# Designing a minibinder against 6-carboxy-5,6,7,8-tetrahydropterin synthase

The target is 6-carboxy-5,6,7,8-tetrahydropterin synthase from Phycisphaerae.

Target sequence: MFDVSVSDSFIAQHAVTIGGVEEIPHEHDWKVTAVVSGETLDEDGLVVDFLQLQKDLHEVVGTLVDTNLNTNAVLNGKNPSTEIVAMYIATELAKRVPSPARLHCVELTEAPNCIATYRL

Starting binder: QFFSLELLRDLYRNKEEFLRALEAQVAKYAGDRGSAEYQKYVRRAARVRRQLAELMEEIERRLQ

This is the structural model for those sequences.
């Protein structure tokens, strides 16, 4: 069993409601790590192509970068908690991971010490 | 290909709002153009303007 991982980061806002005050949503530098698992290696000794996996992750986070997550249509009206955003990234990225490898999890860091992991 | 025309339009509107917020921050710090805050928001606003231009080009391609 092999695990391989790639990482990316993106800037996006989500609003923090404090006492009903209308404020500009807070930006975070979100960090994401995707872990792909496989039992077998291909002809080149790889579970998955890192460059393609990184490209696919970058395209998925590209739907989130520089947006207000509270109103971002790709989240389909869901509350943009770290958990919900991690689940979105994992769901979309899993569609791009070629068999026999599988997306194992996505770890999303909203801020230092604020981490959610979605396991598939 | 990736998203419907409706989703692309929604993303464009979202980024327009994001840009307006960045421009308000640029205006807030305009009294000190050498500050890290001013330069950060100017740089981020410029990035979002490029993203909006790219989205508009894609939307226009789909409408033709």
């Amino acid at each position: 069993m092999f695990d391989v991982s790639v990482s990316d980061s993106f800037i996006a806002q989500h609003a923090v409601t404090i006492g009903g005050v209308e404020e500009i949503p807070h930006e975070h530098d979100w960090k994401v790590t995707a872990v792909v698992s496989g039992e077998t290696l291909d002809e080149d000794g790889l579970v998955v192509d890192f460059l393609q996996l990184q490209k696919d992750l970058h395209e998925v986070v590209g739907t989130l970068v520089d947006t207000n997550l509270n109103t971002n249509a790709v989240l389909n009206g869901k509350n943009p908690s770290t958990e919900i955003v991690a689940m979105y990234i994992a769901t979309e990225l899993a569609k791009r991971v070629p068999s026999p490898a599988r997306l194992h999890c996505v770890e999303l860091t909203e801020a230092p010490n604020c981490i959610a992991t979605y396991r598939l | 290909q990736f998203f419907s025309l409706e989703l692309l339009r929604d993303l464009y509107r979202n980024k327009e709002e994001f840009l307006r917020a960045l421009e308000a921050q640029v205006a807030k710090y305009a009294g000190d153009r050498g500050s890290a805050e001013y330069q950060k928001y100017v740089r981020r606003a410029a990035r979002v303007r490029r993203q909006l231009a790219e989205l508009m080009e894609e939307i226009e391609r789909r409408l033709q």

All structures and binding outcomes here are computed predictions, not measurements.

## 1. N14→Q

Q: Binder N14 lies in helix 1, its contacts unknown because the starting design has no reliable placement on the target. Is N14→Q neutral for binding?

A: No, it is predicted to be detrimental. Glutamine lengthens the side chain while keeping the amide, but this variant cannot be placed either, so no contacts explain the loss.

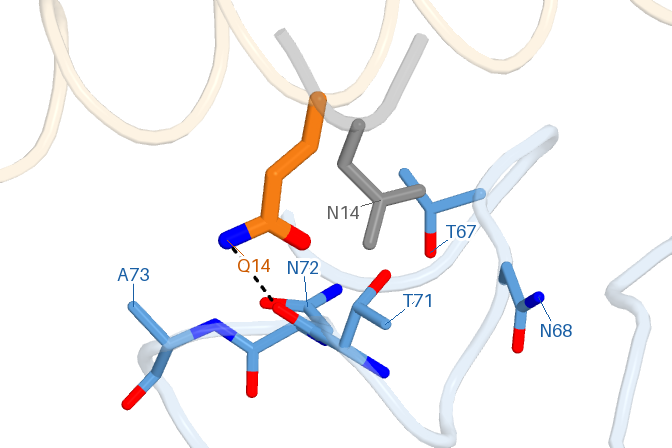
N14→Q near target T67, N68 and T71, with the old side chain gray, the new one orange and target residues blue. Throughout, dashed lines are the polar contacts of just the one model drawn; the text goes by what most predictions agree on, which may be fewer bonds.

## 2. N14→Q + F18→R

Q: Binder F18, also in helix 1, likewise has no known partners. Does the N14→Q + F18→R variant bind more strongly than the working design, still the starting sequence?

A: No, it is predicted to be weaker. Its position on the target is uncertain, and the two mutations' effects cannot be separated.

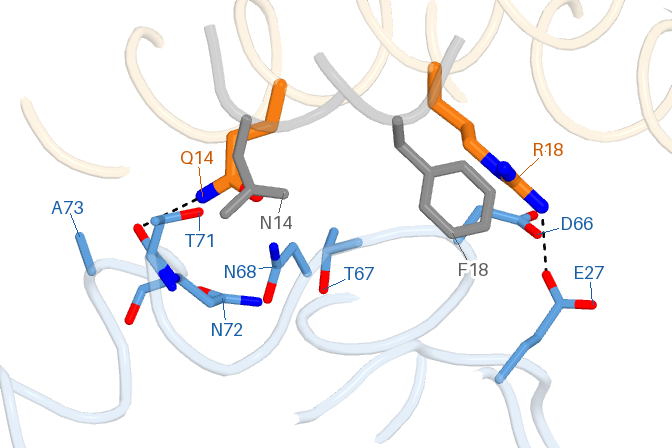
N14→Q + F18→R near target E27, D66, T67 and N68.

## 3. F18→K

Q: If F18→K alone goes into the starting binder, is the complex more or less stable?

A: Less stable, by prediction. A flexible, charged chain replaces a hydrophobic ring, but no dependable binding arrangement emerges to show why that hurts.

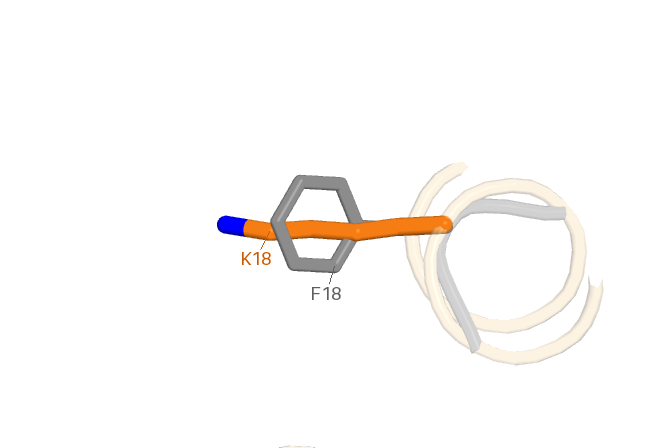
F18→K, with the old binder laid onto the new pose and no target residue close enough to draw.

## 4. K15→R + L55→D

Q: Binder K15 in helix 1 and L55 in helix 2 have no established contacts. How would you describe the impact of K15→R + L55→D?

A: Strongly positive in the prediction, and this becomes the working design. The binder now has a defined position, with R15 hydrogen-bonding to the backbone of target G62 and V65 and resting against D66 and T67. Binder D55 makes no consistent contact. Arginine's branched tip can reach several backbone carbonyls, a plausible advantage, but neither mutation can be credited alone.

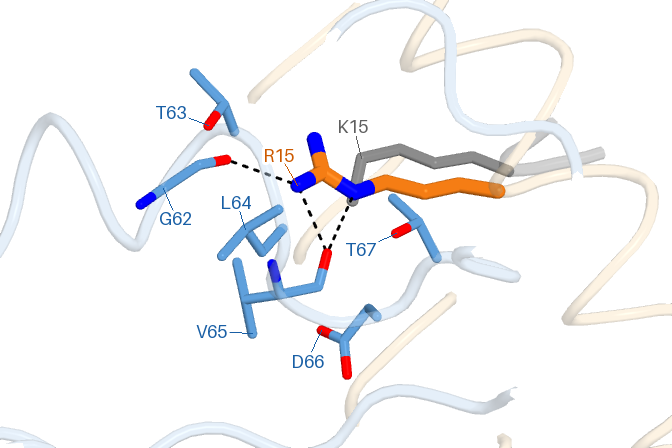
K15→R beside target G62, V65, D66 and T67.

## 5. N14→D

Q: Binder N14 now lies against target T67 and N68, hydrogen-bonding to T71 and to the backbones of N68 and T71. Is it fair to say that N14→D outperforms the working design?

A: No, it is predicted to underperform by a wide margin, and the binder loses its defined position. Aspartate has a similar shape, but its charged side chain cannot donate hydrogen bonds, which this target loop probably requires.

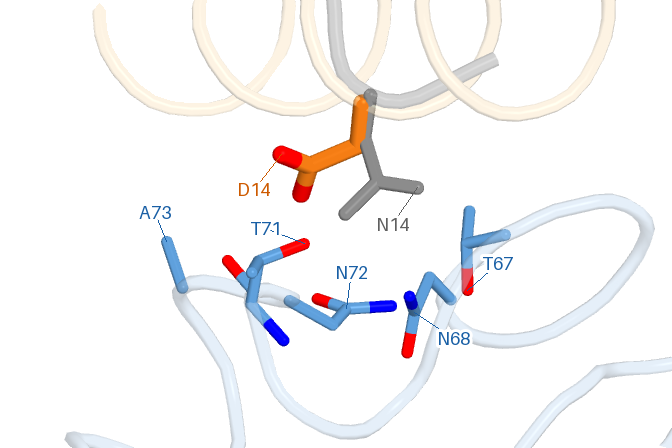
N14→D beside target T67, N68 and T71.

## 6. L11→H

Q: Binder L11, in helix 1, rests on target T63. What outcome would you anticipate from L11→H?

A: A decline in predicted binding. H11 touches target T63 and T67. Binder F3 replaces L7 against target V74, and binder D10 leaves target A73. The polar ring may suit the threonine methyl groups less well than leucine does.

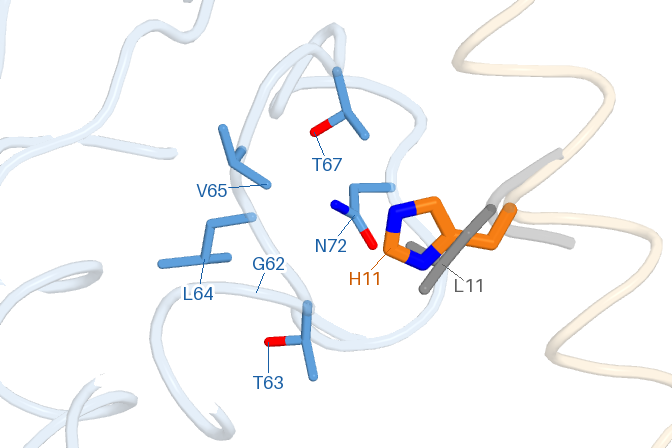
L11→H near target T63, T67 and N72.

## 7. L7→Q + L11→V

Q: In helix 1, binder L7 contacts target V74, and binder L11 contacts target T63. Is L7→Q + L11→V a neutral change?

A: No, it is computed to be detrimental. Q7 only grazes target V74, while V11 just brushes target T63, T67 and N72. Looser hydrophobic packing is a likely cause, though either mutation could be responsible.

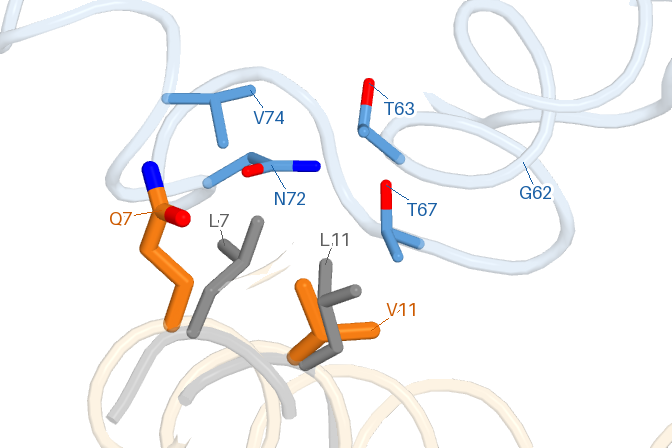
L7→Q + L11→V near target T63, T67, N72 and V74.

## 8. D10→M

Q: Binder D10, in helix 1, sits against target A73. Is the D10→M variant a stronger binder than the working design?

A: No, its predicted binding is about equivalent, so D10 stays. M10 keeps the contact with target A73, while binder L7 loses target V74. Swapping a charged side chain for a hydrophobic one to so little effect suggests a tolerant position.

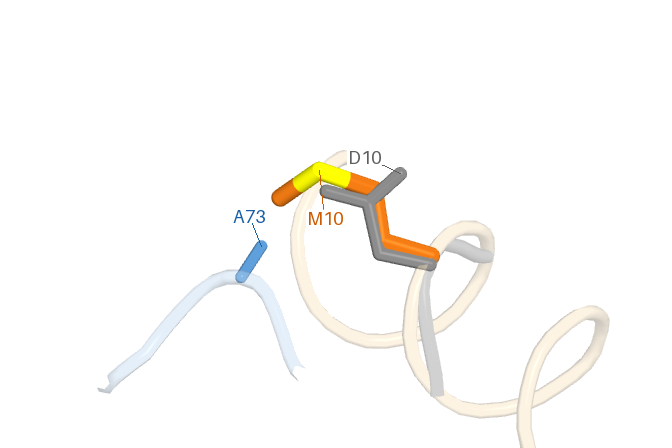
D10→M beside target A73.

## 9. R44→Y

Q: Binder R44, in helix 2, forms a salt bridge with target E27. With R44→Y, is the complex more or less stable?

A: Far less stable, as modelled, and the binder can no longer be placed reliably. The mutation removes a charge, but it also introduces a broad, rigid ring, which may fit poorly beside the target strand.

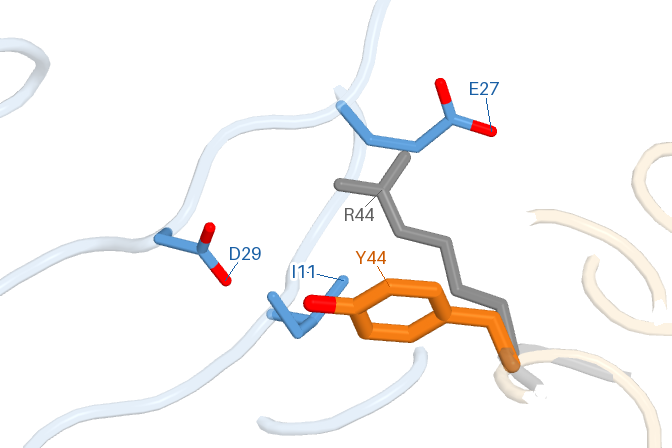
R44→Y laid onto the earlier design's pose, near target I11, E27 and D29.

## 10. R15→K + F18→Y

Q: Binder R15 hydrogen-bonds to the backbone of target G62 and V65 and touches D66 and T67. Binder F18 meets target Q13, D66 and T67. What is the impact of R15→K + F18→Y?

A: Negative, according to the prediction. K15 retains only the contact with target D66. Y18 touches target Q13, E27 and D66 and hydrogen-bonds to E27, while binder D10 loses target A73. The missing backbone bonds may outweigh the new bond, although tyrosine could carry its own cost.

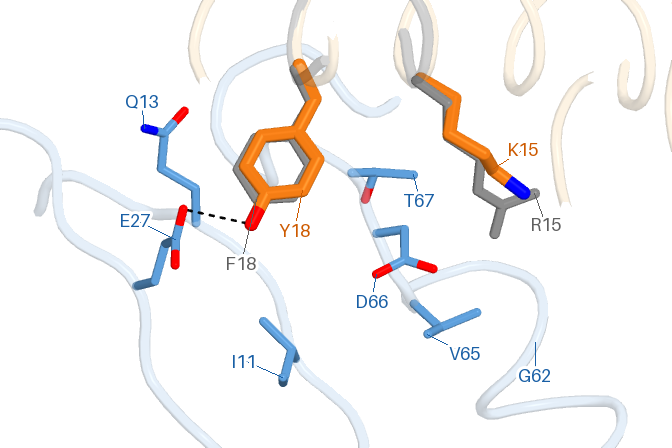
R15→K + F18→Y among target Q13, E27, G62, V65, D66 and T67.

## 11. L7→V + R47→M

Q: Binder L7 touches target V74, and binder R47, in helix 2, forms a salt bridge with target D66. Does L7→V + R47→M outperform the working design?

A: No, its predicted binding is far poorer, with no trustworthy placement. Methionine cannot form the salt bridge, which is a plausible cause, but the shorter side chain at position 7 may contribute too.

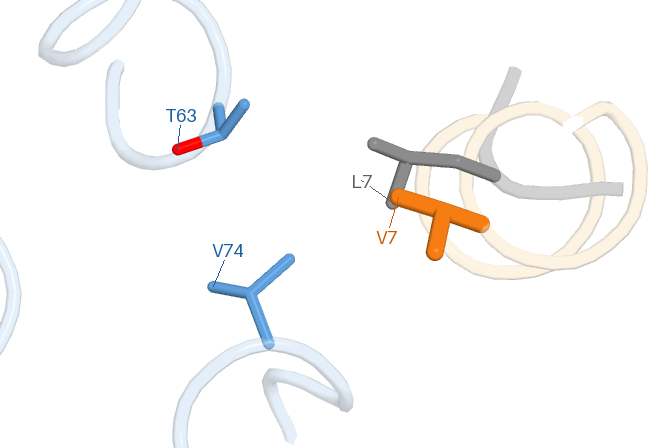
L7→V near target T63 and V74.

## 12. L22→N

Q: Binder L22, in helix 1, only skims target E27. What would you anticipate from L22→N?

A: Essentially no change in predicted binding, so L22 stays. N22 has no persistent partner on the target, and the position is probably too peripheral to matter much.

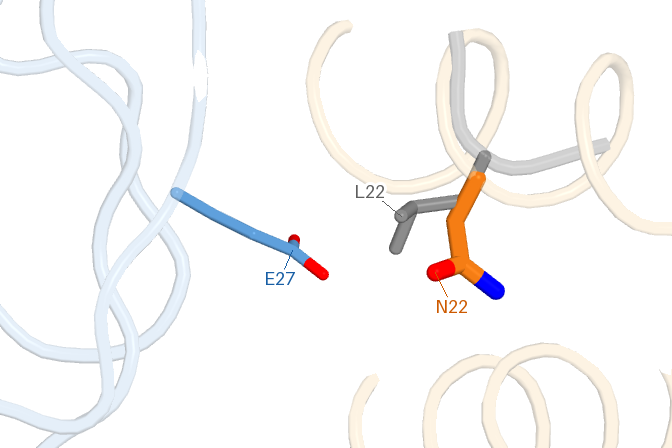
L22→N near target E27.

## 13. R44→P

Q: Binder R44 pairs with the negative charge of target E27. Is R44→P neutral as far as binding goes?

A: No, it is predicted to be severely detrimental, leaving no clear binding arrangement. Proline lacks the backbone hydrogen that helical bonding uses, so it may distort helix 2.

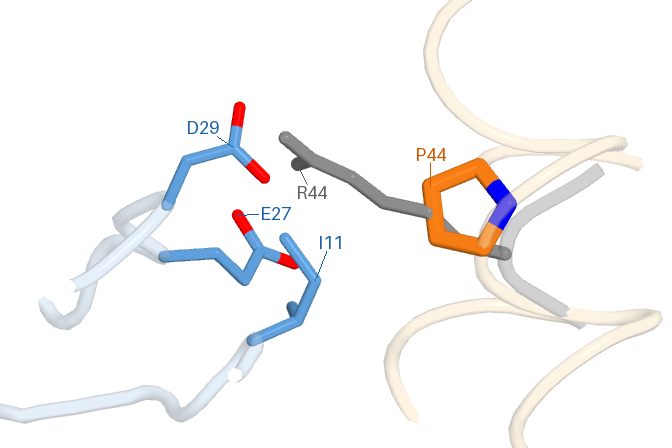
R44→P laid onto the earlier design's pose, beside target I11, E27 and D29.

## 14. R44→S

Q: R44→S replaces the same binder partner of target E27. Is this variant a stronger binder than the working design?

A: Yes, it is predicted to be stronger, and S44 is carried forward. Serine hydrogen-bonds to target E27, and binder R47 gains a salt bridge to that same glutamate. Binder Q51 now meets target D66, while binder D10 leaves target A73. A small polar residue seems to make room for R47 to take over the charge pairing.

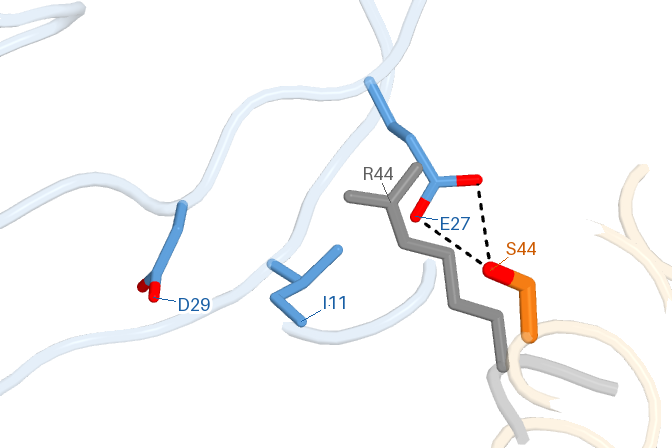
R44→S beside target I11, E27 and D29.

## 15. F18→L

Q: Binder F18 now touches target Q13, E27, D66 and T67. If F18→L goes in, is the complex more or less stable?

A: More stable, as computed, so L18 joins the working design. It contacts only target D66 and T67, and binder L7 loses target V74. The contacts alone do not explain the gain. Perhaps leucine preserves hydrophobic packing while crowding target E27 less.

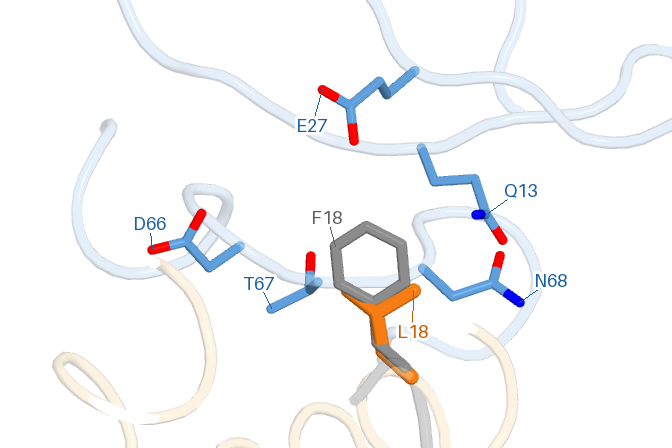
F18→L near target Q13, E27, D66 and T67.

## 16. Q1→N + L18→F

Q: Binder Q1, in the N-terminal loop, has no lasting target contact, while binder L18 rests on target D66 and T67. What would you anticipate from Q1→N + L18→F?

A: A predicted decline, so neither mutation is kept. N1 also lacks a steady partner, and F18 again reaches target Q13 and E27 as well as D66 and T67. The ring is the likelier cause, since variant 15 isolates the opposite swap.

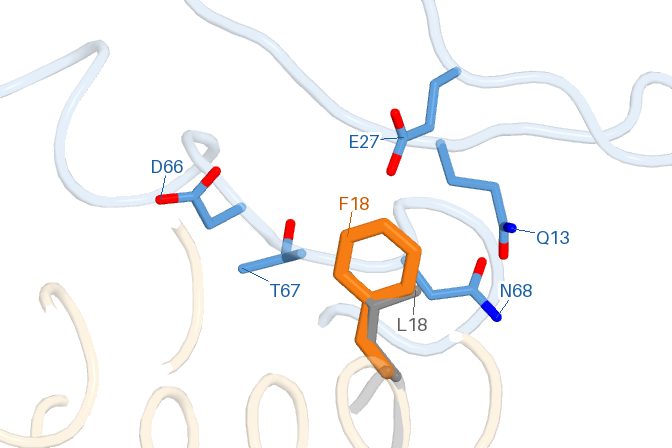
L18→F near target Q13, E27, D66 and T67.

## The resulting design

The overall best is variant 15, carrying K15→R + F18→L + R44→S + L55→D. It is predicted to bind far better than the starting design, with a confidently modelled interface.

Final binder: QFFSLELLRDLYRNREELLRALEAQVAKYAGDRGSAEYQKYVRSAARVRRQLAEDMEEIERRLQ

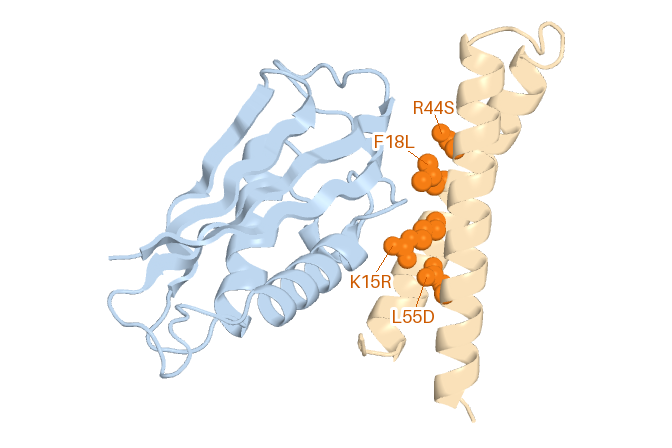
The final complex, with the target pale blue, the binder pale orange and side chains that differ from the start as orange spheres.

## What this target wants from a binder

The predictions favor a binder that hydrogen-bonds to the target's backbone between G62 and T71. On helix 1, that means asparagine at 14 for target N68 and T71, and arginine at 15 for target G62 and V65. Leucines at 11 and 18 supply moderately sized hydrophobic surfaces, the first against target T63 and the second against D66 and T67. Binder F3 adds packing against target E59, G62 and T63.

On helix 2, the favored arrangement is a small polar serine at 44, bonded to target E27, and an arginine at 47 that bridges target E27 and D66 while lying against I11. Binder V48 and Q51 also rest on target D66.

The predictions argue against aspartate or glutamine at binder position 14, histidine at 11, an aromatic ring or positive charge at 18, and tyrosine or proline at 44. Replacing binder R15 or R47 also looks risky, though that evidence comes from paired mutations. Binder positions 10 and 22 appear more tolerant, each on the strength of a single substitution.